# Fitting an antibody to a DUF1918 protein, swap by swap

A phenylalanine sits on a strand of the DUF1918 domain-containing protein from an unclassified Amycolatopsis, offering its ring for packing and its backbone for hydrogen bonding. Our binder, an antibody Fv, starts out using both. Every structure and binding effect described here comes from computer prediction, with nothing measured.

Target: MHAQPGDWLVVKGVRLDLPEQRGRIVATGKPDGSPPFTVRWLADDRVTTVFPGSDAVVLTETEIAEQDRKERSRFERLRALRRAKRGAHDART

Starting antibody: VH: QVQLVQSGAEVKKPGSSVKVSCKASGGSFRRSYIGWVRQAPGQGLEWVGSVIPLFDIINYARKFQGRVTITADKSSNIAYMELTSLRFEDTAVYYCARAALNPIGGSSGYYLDQRYVWGQGTTVTVSS VL: QSALTQPPSASGSPGQSVTISCTGTYNDVVNMDLISWYQQHAGKVPKLMIFEVSKRPSGVPDRFSGSKSGNTASLTVSGLQAEDEADYYCSSFDFSELRLVFGGGTKLTVL

This is the structural model for those sequences.
């Protein structure tokens, strides 16, 4: 696992119903970008030294923006499908 | 809560060695950063080295490289610092200090909680 | 050379406020968001007063406060009392060497 300052550490929740956590990687422990990382967490602005595990991933700024775009598109499509289903029901009745 | 109890005071001759112990109780010994810090009379605090037992990561201050050995016995929850080829300037109080490695959750890793708990200190006097 | 610089001394009269500074000398070595402050009375073990810049452990009175601006952290002791006379050390963490870093200490005198 390798990172540069400005990348994001994305940590999956312990269970599927818990939200993922995101932290900005402020610094890397080694010049080659390997851990541990100094991370500023998005949720509470806390700065910690992190030894990441197998469920953590590093994303670039571009990759995190693309992930967010895909999630918004998926959410909007699901919302549109729910409205379309309700509209079809109302038209029949 | 976490408590650290260190071995007793020692008087040593120049050229000899000393091994200081630090027994941890409460909390997880494995999930710890255990730092060794010394303080010479009238002087400030100086980091000597550290161990993280969970990962078997050991680091030494460059000043002590080649003279210090830090180990951790996970079965007894005791960390050790051994300093060899003692000099008069090694006279100091030697502290262990522990910070928790807290799990992030699942298999996502650990973060270091910088709230250190300190042992009572071990006075090492190097005298002829 | 210490990566954290403190004044060697500070003083104040009872009831006043005193601020002790701690300035980082290598920005990419020491994280100023991880600054802790320790109080040490003569012959005693250092006591953690502030961690993560401004947080107080349980049992530390709120007249001890911490802050930071840029590369300088500050410990402020308000309502100064005689028992506040001690040495004060700032500390941080060098995550590349996994090393505790200490300032040179400030002797606080209550006049």
């Amino acid at each position: 696992m390798h990172a540069q300052p400005g990348d994001w550490l994305v940590v999956k929740g312990v269970r599927l119903d818990l939200p993922e956590q995101r932290g900005r990687i402020v610094a890397t422990g080694k010049p080659d970008g390997s851990p541990p990382f100094t991370v500023r967490w998005l949720a509470d602005d806390r700065v910690t030294t992190v030894f990441p595990g197998s469920d953590a991933v590093v994303l670039t700024e571009t990759e995190i923006a693309e992930q967010d775009r895909k999630e918004r598109s998926r959410f909007e499509r699901l919302r549109a499908l729910r409205r379309a289903k309700r509209g079809a029901h109302d038209a029949r009745t | 809560q976490v408590q650290l109890v260190q071995s007793g005071a020692e008087v040593k001759k120049p050229g000899s060695s000393v091994k200081v112990s630090c027994k941890a109780s409460g909390g997880s010994f494995r999930r710890s950063y255990i730092g060794w810090v010394r303080q010479a009379p009238g002087q400030g605090l100086e980091w000597v080295g550290s161990v993280i037992p969970l990962f078997d990561i050991i680091n030494y201050a460059r000043k002590f490289q080649g003279r210090v050995t830090i180990t951790a016995d996970k079965s007894s929850n005791i960390a050790y610092m051994e300093l060899t080829s003692l000099r008069f300037e090694d006279t100091a109080v030697y502290y262990c200090a522990r910070a928790a490695l807290n799990p992030i959750g699942g298999s996502s890793g650990y973060y270091l909680d910088q709230r250190y708990v300190w042992g009572q200190g071990t006075t090492v006097t190097v005298s002829s | 050379q210490s990566a954290l610089t403190q004044p060697p001394s500070a003083s104040g009269s009872p009831g006043q406020s005193v601020t002790i500074s701690c300035t980082g000398t290598y920005n990419d070595v020491v994280n100023m968001d991880l600054i802790s402050w320790y109080q040490q009375h003569a012959g005693k073990v250092p006591k953690l007063m502030i961690f993560e810049v401004s947080k107080r452990p349980s049992g530390v009175p709120d007249r001890f406060s911490g802050s930071k601006s840029g590369n300088t952290a500050s410990l402020t002791v308000s309502g100064l009392q005689a028992e506040d006379e001690a040495d004060y050390y700032c500390s941080s963490f060098d995550f590349s060497e996994l090393r505790l870093v200490f300032g040179g200490g400030t002797k606080l005198t209550v006049l």

H: and L: mark the antibody's heavy and light chains, each numbered sequentially, and unprefixed residues belong to the target.

Initially, H:Ile52, H:Phe55, H:Leu101 and L:Leu98 surround that phenylalanine, Phe51. The long CDR-H3 loop pairs with the backbone of Thr49 and Phe51, while the light chain forms salt bridges with Arg40 and Arg46. Each mutant is compared with the reference, the best design so far.

## H:Leu112Ile

With isoleucine at this CDR-H3 position, the mutant scores far below the reference. The leucine shares a backbone hydrogen bond with Thr49, whereas the mutant cannot be placed reliably on the target. Branching closer to the backbone may disturb the loop's fit.

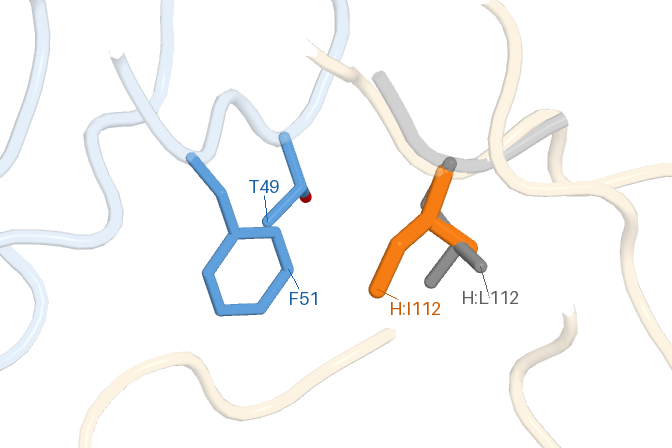
H:Leu112Ile beside Thr49 and Phe51, with the old side chain gray, the new one orange and target residues blue. Here and below, any dashes link polar atoms that lie close in one sampled model; the description keeps to bonds found in a majority of the models.

## H:Leu101Thr, H:Gly109Arg and L:Leu34Phe

Together, these swaps are predicted to be very harmful. Beforehand, H:Leu101 rests on Phe51, L:Leu34 rests on Val47, and H:Gly109 skims Phe51 through Gly53. Afterward, no trustworthy complex emerges, and any of the swaps could be responsible.

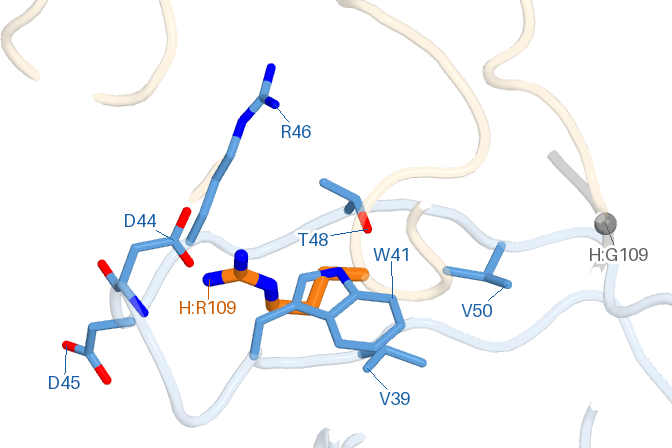
H:Gly109Arg overlaid on the reference pose, with Trp41, Arg46 and Thr48.

## L:Phe95His

Histidine in this CDR-L3 position makes the modelled interaction much stronger. Phenylalanine lies against Ala27, Thr28 and Gly29; histidine keeps the Ala27 contact and hydrogen bonds to the Thr28 backbone. A smaller ring with polar atoms may fit better beside this exposed main chain. The mutant becomes the reference.

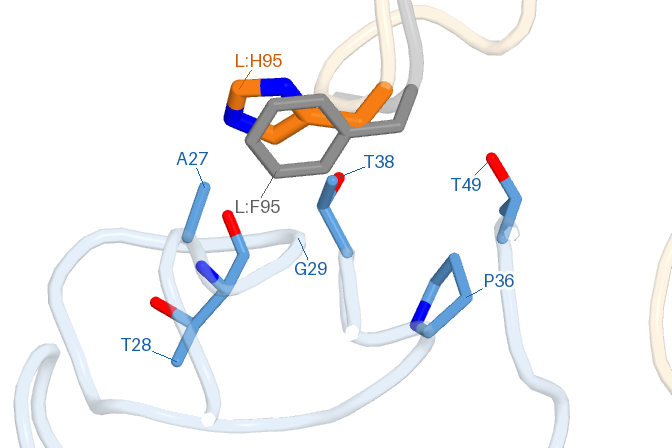
L:Phe95His near Ala27, Thr28 and Gly29.

## H:Ser107Tyr, H:Gly109Ala and H:Leu112Met

This CDR-H3 trio scores far below the reference. H:Ser107 grazes Asp55, but tyrosine finds no stable partner. H:Ala109 meets Pro52, H:Met112 preserves the backbone bond with Thr49, and H:Tyr111 gains contact with Arg46. These contacts do not explain so large a drop.

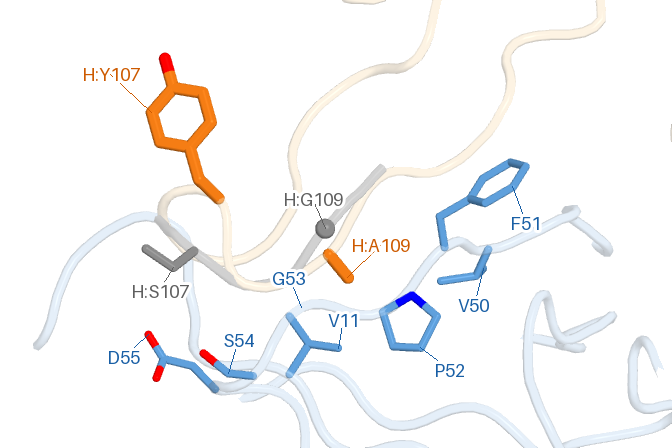
H:Gly109Ala and H:Ser107Tyr with Pro52, Gly53 and Asp55.

## H:Tyr110Lys

Lysine here is predicted to be very harmful. The tyrosine's backbone pairs with that of Phe51, and the mutant has no convincing docked position. Lysine could make the same bond, so the aromatic side chain may help shape CDR-H3.

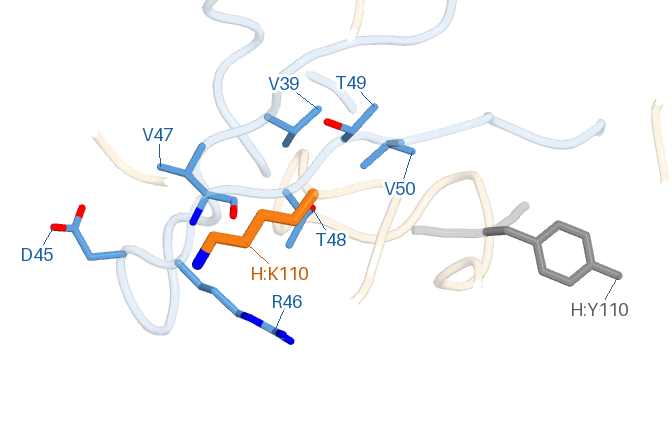
H:Tyr110Lys overlaid on the reference pose, with Val47, Thr48 and Thr49.

## H:Ser107Tyr and L:Asp33Ile

With this pair, the modelled interaction gets weaker. H:Tyr107 trades a faint Asp55 contact for packing around Val11, Leu18 and Gln21, plus a bond to the Pro19 backbone. In CDR-L1, L:Ile33 keeps Val47 and adds Val26 and Thr38, but gives up the Arg40 salt bridge. L:His95 also leaves Ala27. The losses may outweigh the added packing.

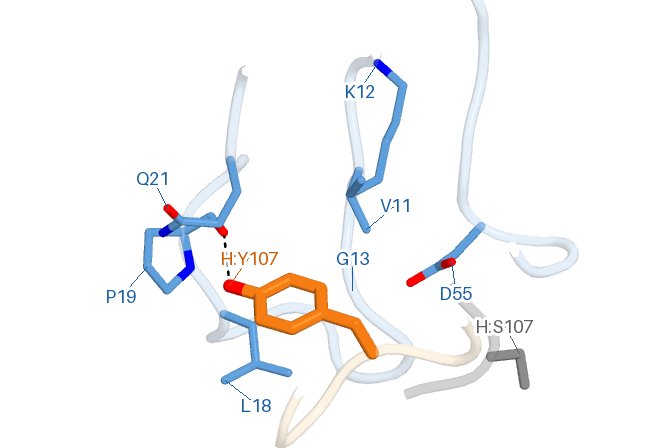
H:Ser107Tyr near Val11, Pro19 and Gln21, with the old binder overlaid on the new pose.

## H:Gly109Arg

Tried alone, this swap scores far below the reference. Glycine lightly brushes Phe51, Pro52 and Gly53; with arginine, the antibody's placement becomes uncertain. Every mutant replacing this glycine fares badly, suggesting that the loop needs its small size or backbone freedom.

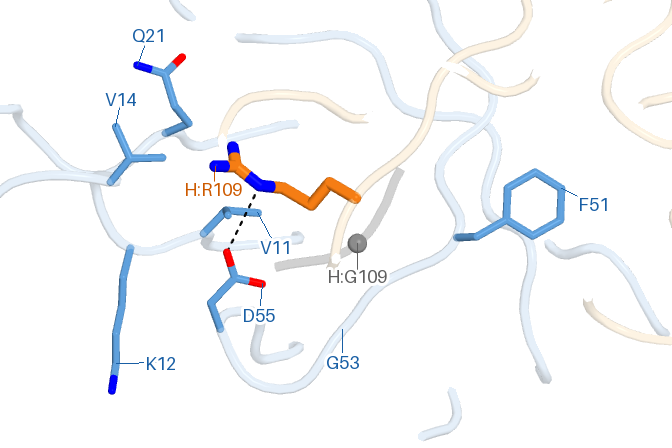
H:Gly109Arg with Phe51, Gly53 and Asp55.

## H:Gly105Arg and L:Ser96Asn

These swaps are predicted to be helpful, and both enter the reference. Where glycine only grazes Val14, H:Arg105 bonds to Gln21 through its own backbone. Nearby, H:Gly106 and H:Ser108 gain bonds to the backbones of Val14 and Ser54, respectively, although L:Leu98 leaves Phe51. L:Asn96, like serine, hardly reaches Gly29. A better seated CDR-H3 tip is a plausible explanation, but neither swap is tested alone.

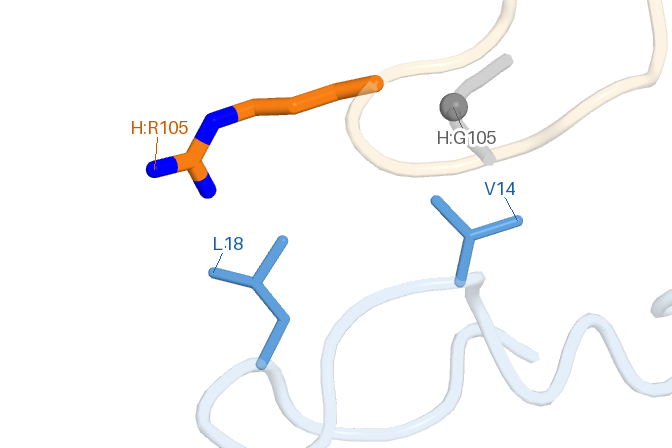
H:Gly105Arg near Val14 and Leu18.

## H:Ile57Leu, H:Asn102Arg and L:His95Ile

This mutant scores above the reference, so all three swaps carry forward. L:His95, by now only leaning on Ala27, gives way to an isoleucine nestled among Thr28, Gly29, Pro36, Phe37, Thr38 and Thr49. H:Leu57 remains marginal to Phe51, and H:Arg102, like asparagine, has no lasting contact. The fuller CDR-L3 packing may account for the gain, though it is not isolated.

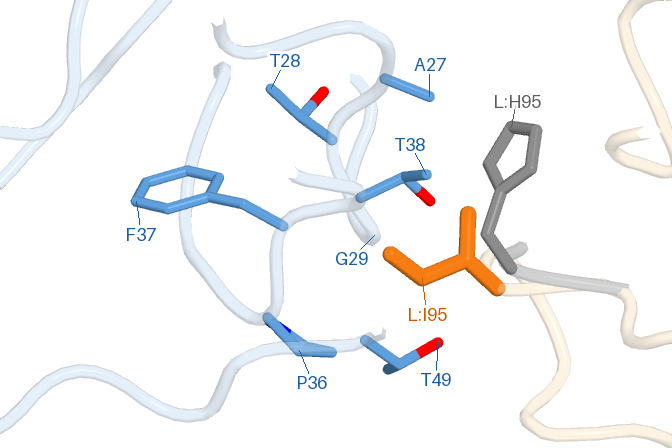
L:His95Ile among Thr28, Pro36, Phe37 and Thr38.

## L:Ile95Val

Trimming isoleucine to valine is predicted to be harmless but brings no gain, so isoleucine stays. Valine keeps Gly29, Pro36 and Phe37, picks up Ala27, and loses Thr28, Thr38 and Thr49. Apparently this pocket need not be completely filled.

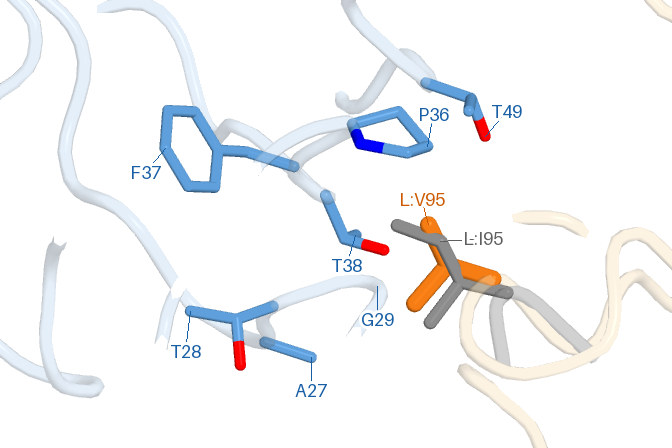
L:Ile95Val with Ala27, Gly29, Pro36 and Phe37.

## H:Tyr111Pro and L:Ile95Val

The combination scores far below the reference. H:Tyr111 normally lies on Thr48, but the mutant yields no dependable arrangement. Since valine alone is tolerated, proline is the likely cause. It restricts the backbone and lacks an amide hydrogen, right between the residues that pair with Phe51 and Thr49.

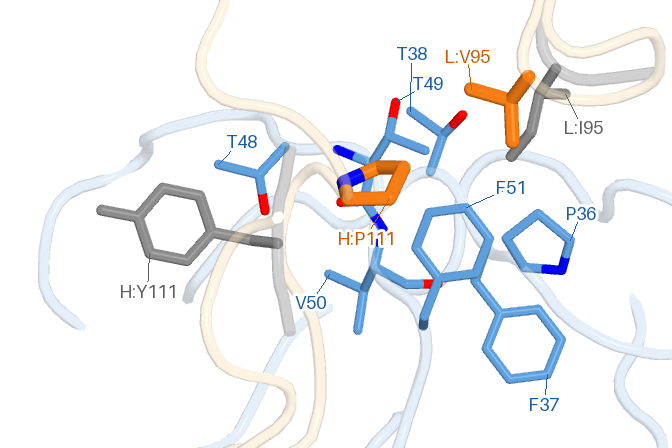
L:Ile95Val and H:Tyr111Pro overlaid on the reference pose, with Pro36, Thr48 and Thr49.

## H:Ser107Arg

Arginine at the CDR-H3 tip makes the modelled interaction weaker. Serine hydrogen bonds to Asp55. Arginine spreads across Val11, Gly13, Gln21 and Asp55 and bonds to the Pro19 backbone, but forms no salt bridge, while H:Arg105 loses its Gln21 bond. As the tyrosine mutants also suggest, bulk here may unsettle the loop.

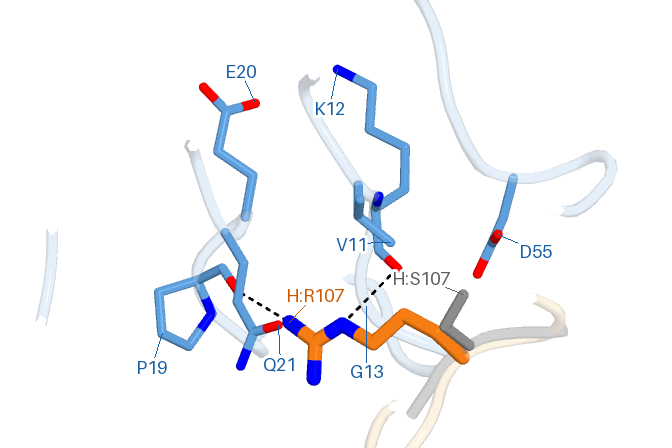
H:Ser107Arg near Pro19, Gln21 and Asp55.

## H:Leu101Gly, H:Tyr110Phe and L:Ile95Met

These changes leave the modelled interaction much weaker. Glycine removes H:Leu101's packing against Phe51, and the loop tip loses its bonds to Val14 and Ser54. H:Phe110 still pairs with Phe51 and now packs there too, while L:Met95 still occupies the pocket. The missing leucine is a reasonable suspect, though unproven.

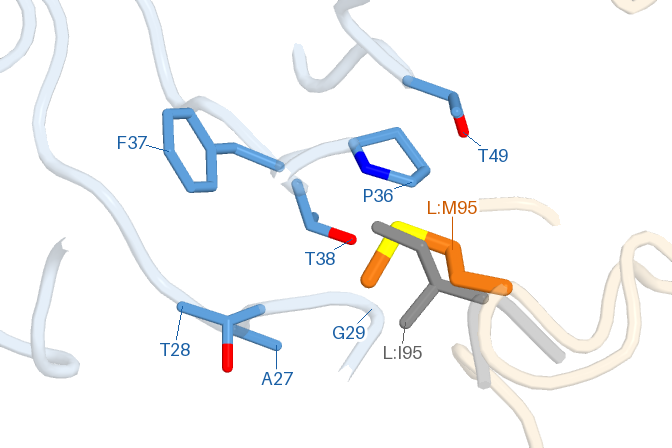
L:Ile95Met among Ala27, Pro36, Phe37 and Thr49.

## L:Asn31Gly, L:Lys55Ser and L:Ile95Val

This light-chain mutant scores about level with the reference and is not kept. Glycine gives up L:Asn31's contact with Thr38, serine removes a positive charge near Arg46, and valine again makes its smaller footprint. Reduced repulsion might offset lost packing, or each change may simply matter little.

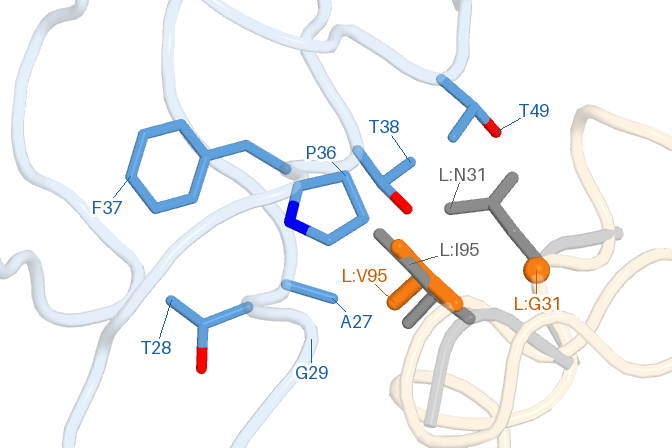
L:Ile95Val and L:Asn31Gly with Pro36, Phe37 and Thr38.

## H:Arg105Gln, H:Gly106Val and H:Tyr110Ile

As a set, these CDR-H3 swaps are predicted to be very harmful. The antibody shifts: H:Gln105 loses the Gln21 bond, H:Val106 presses on Val14 instead of pairing with its backbone, and H:Ser107 and H:Ser108 lose their bonds to Asp55. H:Ile110 retains the Phe51 pairing, so the disrupted polar network seems the likelier problem.

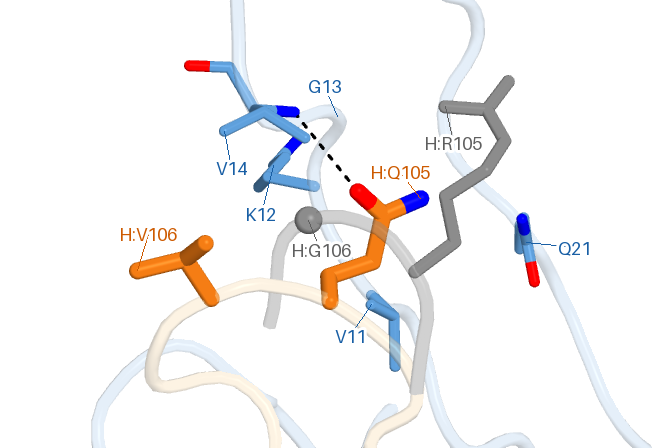
H:Gly106Val and H:Arg105Gln near Val14 and Gln21, with the old binder overlaid on the new pose.

## L:Asp33Trp and L:Ile95Thr

With these swaps the modelled interaction is essentially unchanged, and the reference stands. Tryptophan keeps the Val47 contact without the Arg40 salt bridge. Threonine stays against Pro36 and Phe37 and hydrogen bonds to Thr38 and Thr49. The salt bridge appears dispensable here, perhaps because new contacts compensate.

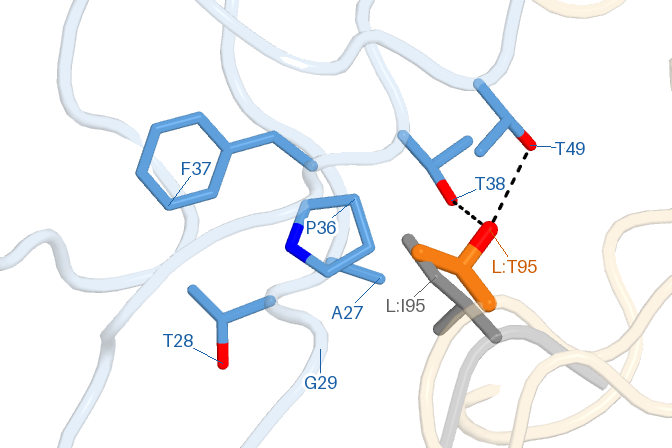
L:Ile95Thr with Pro36, Phe37, Thr38 and Thr49.

## What this target wants

The best design carries H:Ile57Leu, H:Asn102Arg, H:Gly105Arg, L:Phe95Ile and L:Ser96Asn. It scores far above the start, with a confidently predicted interface.

Final antibody: VH: QVQLVQSGAEVKKPGSSVKVSCKASGGSFRRSYIGWVRQAPGQGLEWVGSVIPLFDLINYARKFQGRVTITADKSSNIAYMELTSLRFEDTAVYYCARAALRPIRGSSGYYLDQRYVWGQGTTVTVSS VL: QSALTQPPSASGSPGQSVTISCTGTYNDVVNMDLISWYQQHAGKVPKLMIFEVSKRPSGVPDRFSGSKSGNTASLTVSGLQAEDEADYYCSSFDINELRLVFGGGTKLTVL

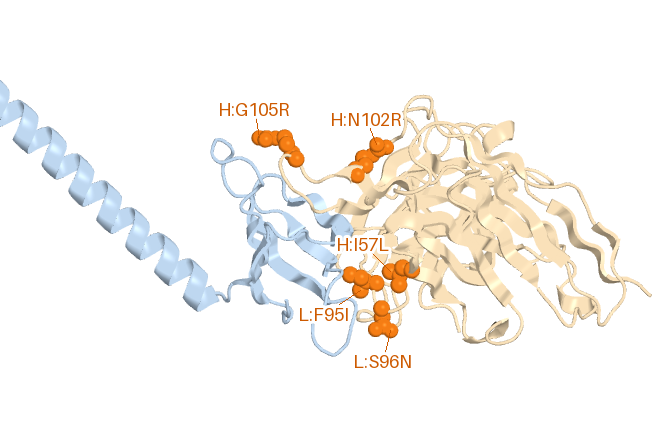
The final complex, with the target pale blue, the binder pale orange and changed side chains as orange spheres.

The predictions favor a CDR-H3 that pairs with the backbone of Thr49 and Phe51, keeping tiny H:Gly109, aromatic H:Tyr110 and H:Tyr111, and leucine at H:112. Hydrophobic side chains, including H:Leu101, surround the Phe51 ring. At the loop tip, the favored pattern is backbone bonding from H:Arg105 and H:Gly106 to Gln21 and Val14, with small, polar H:Ser107 and H:Ser108 engaging Asp55.

On the light chain, the predictions prefer a compact side chain at L:95, beside Pro36 and Phe37. Isoleucine and valine do equally well, and threonine is tolerated in combination. Acidic L:Asp33 and L:Glu52 complement Arg40 and Arg46, although the former can be replaced in at least one setting.

The changes to avoid are bulk at H:107 or H:109, lysine at H:110, proline at H:111 and isoleucine at H:112. In these models, preserving the loop's fit appears to matter more than adding contacts.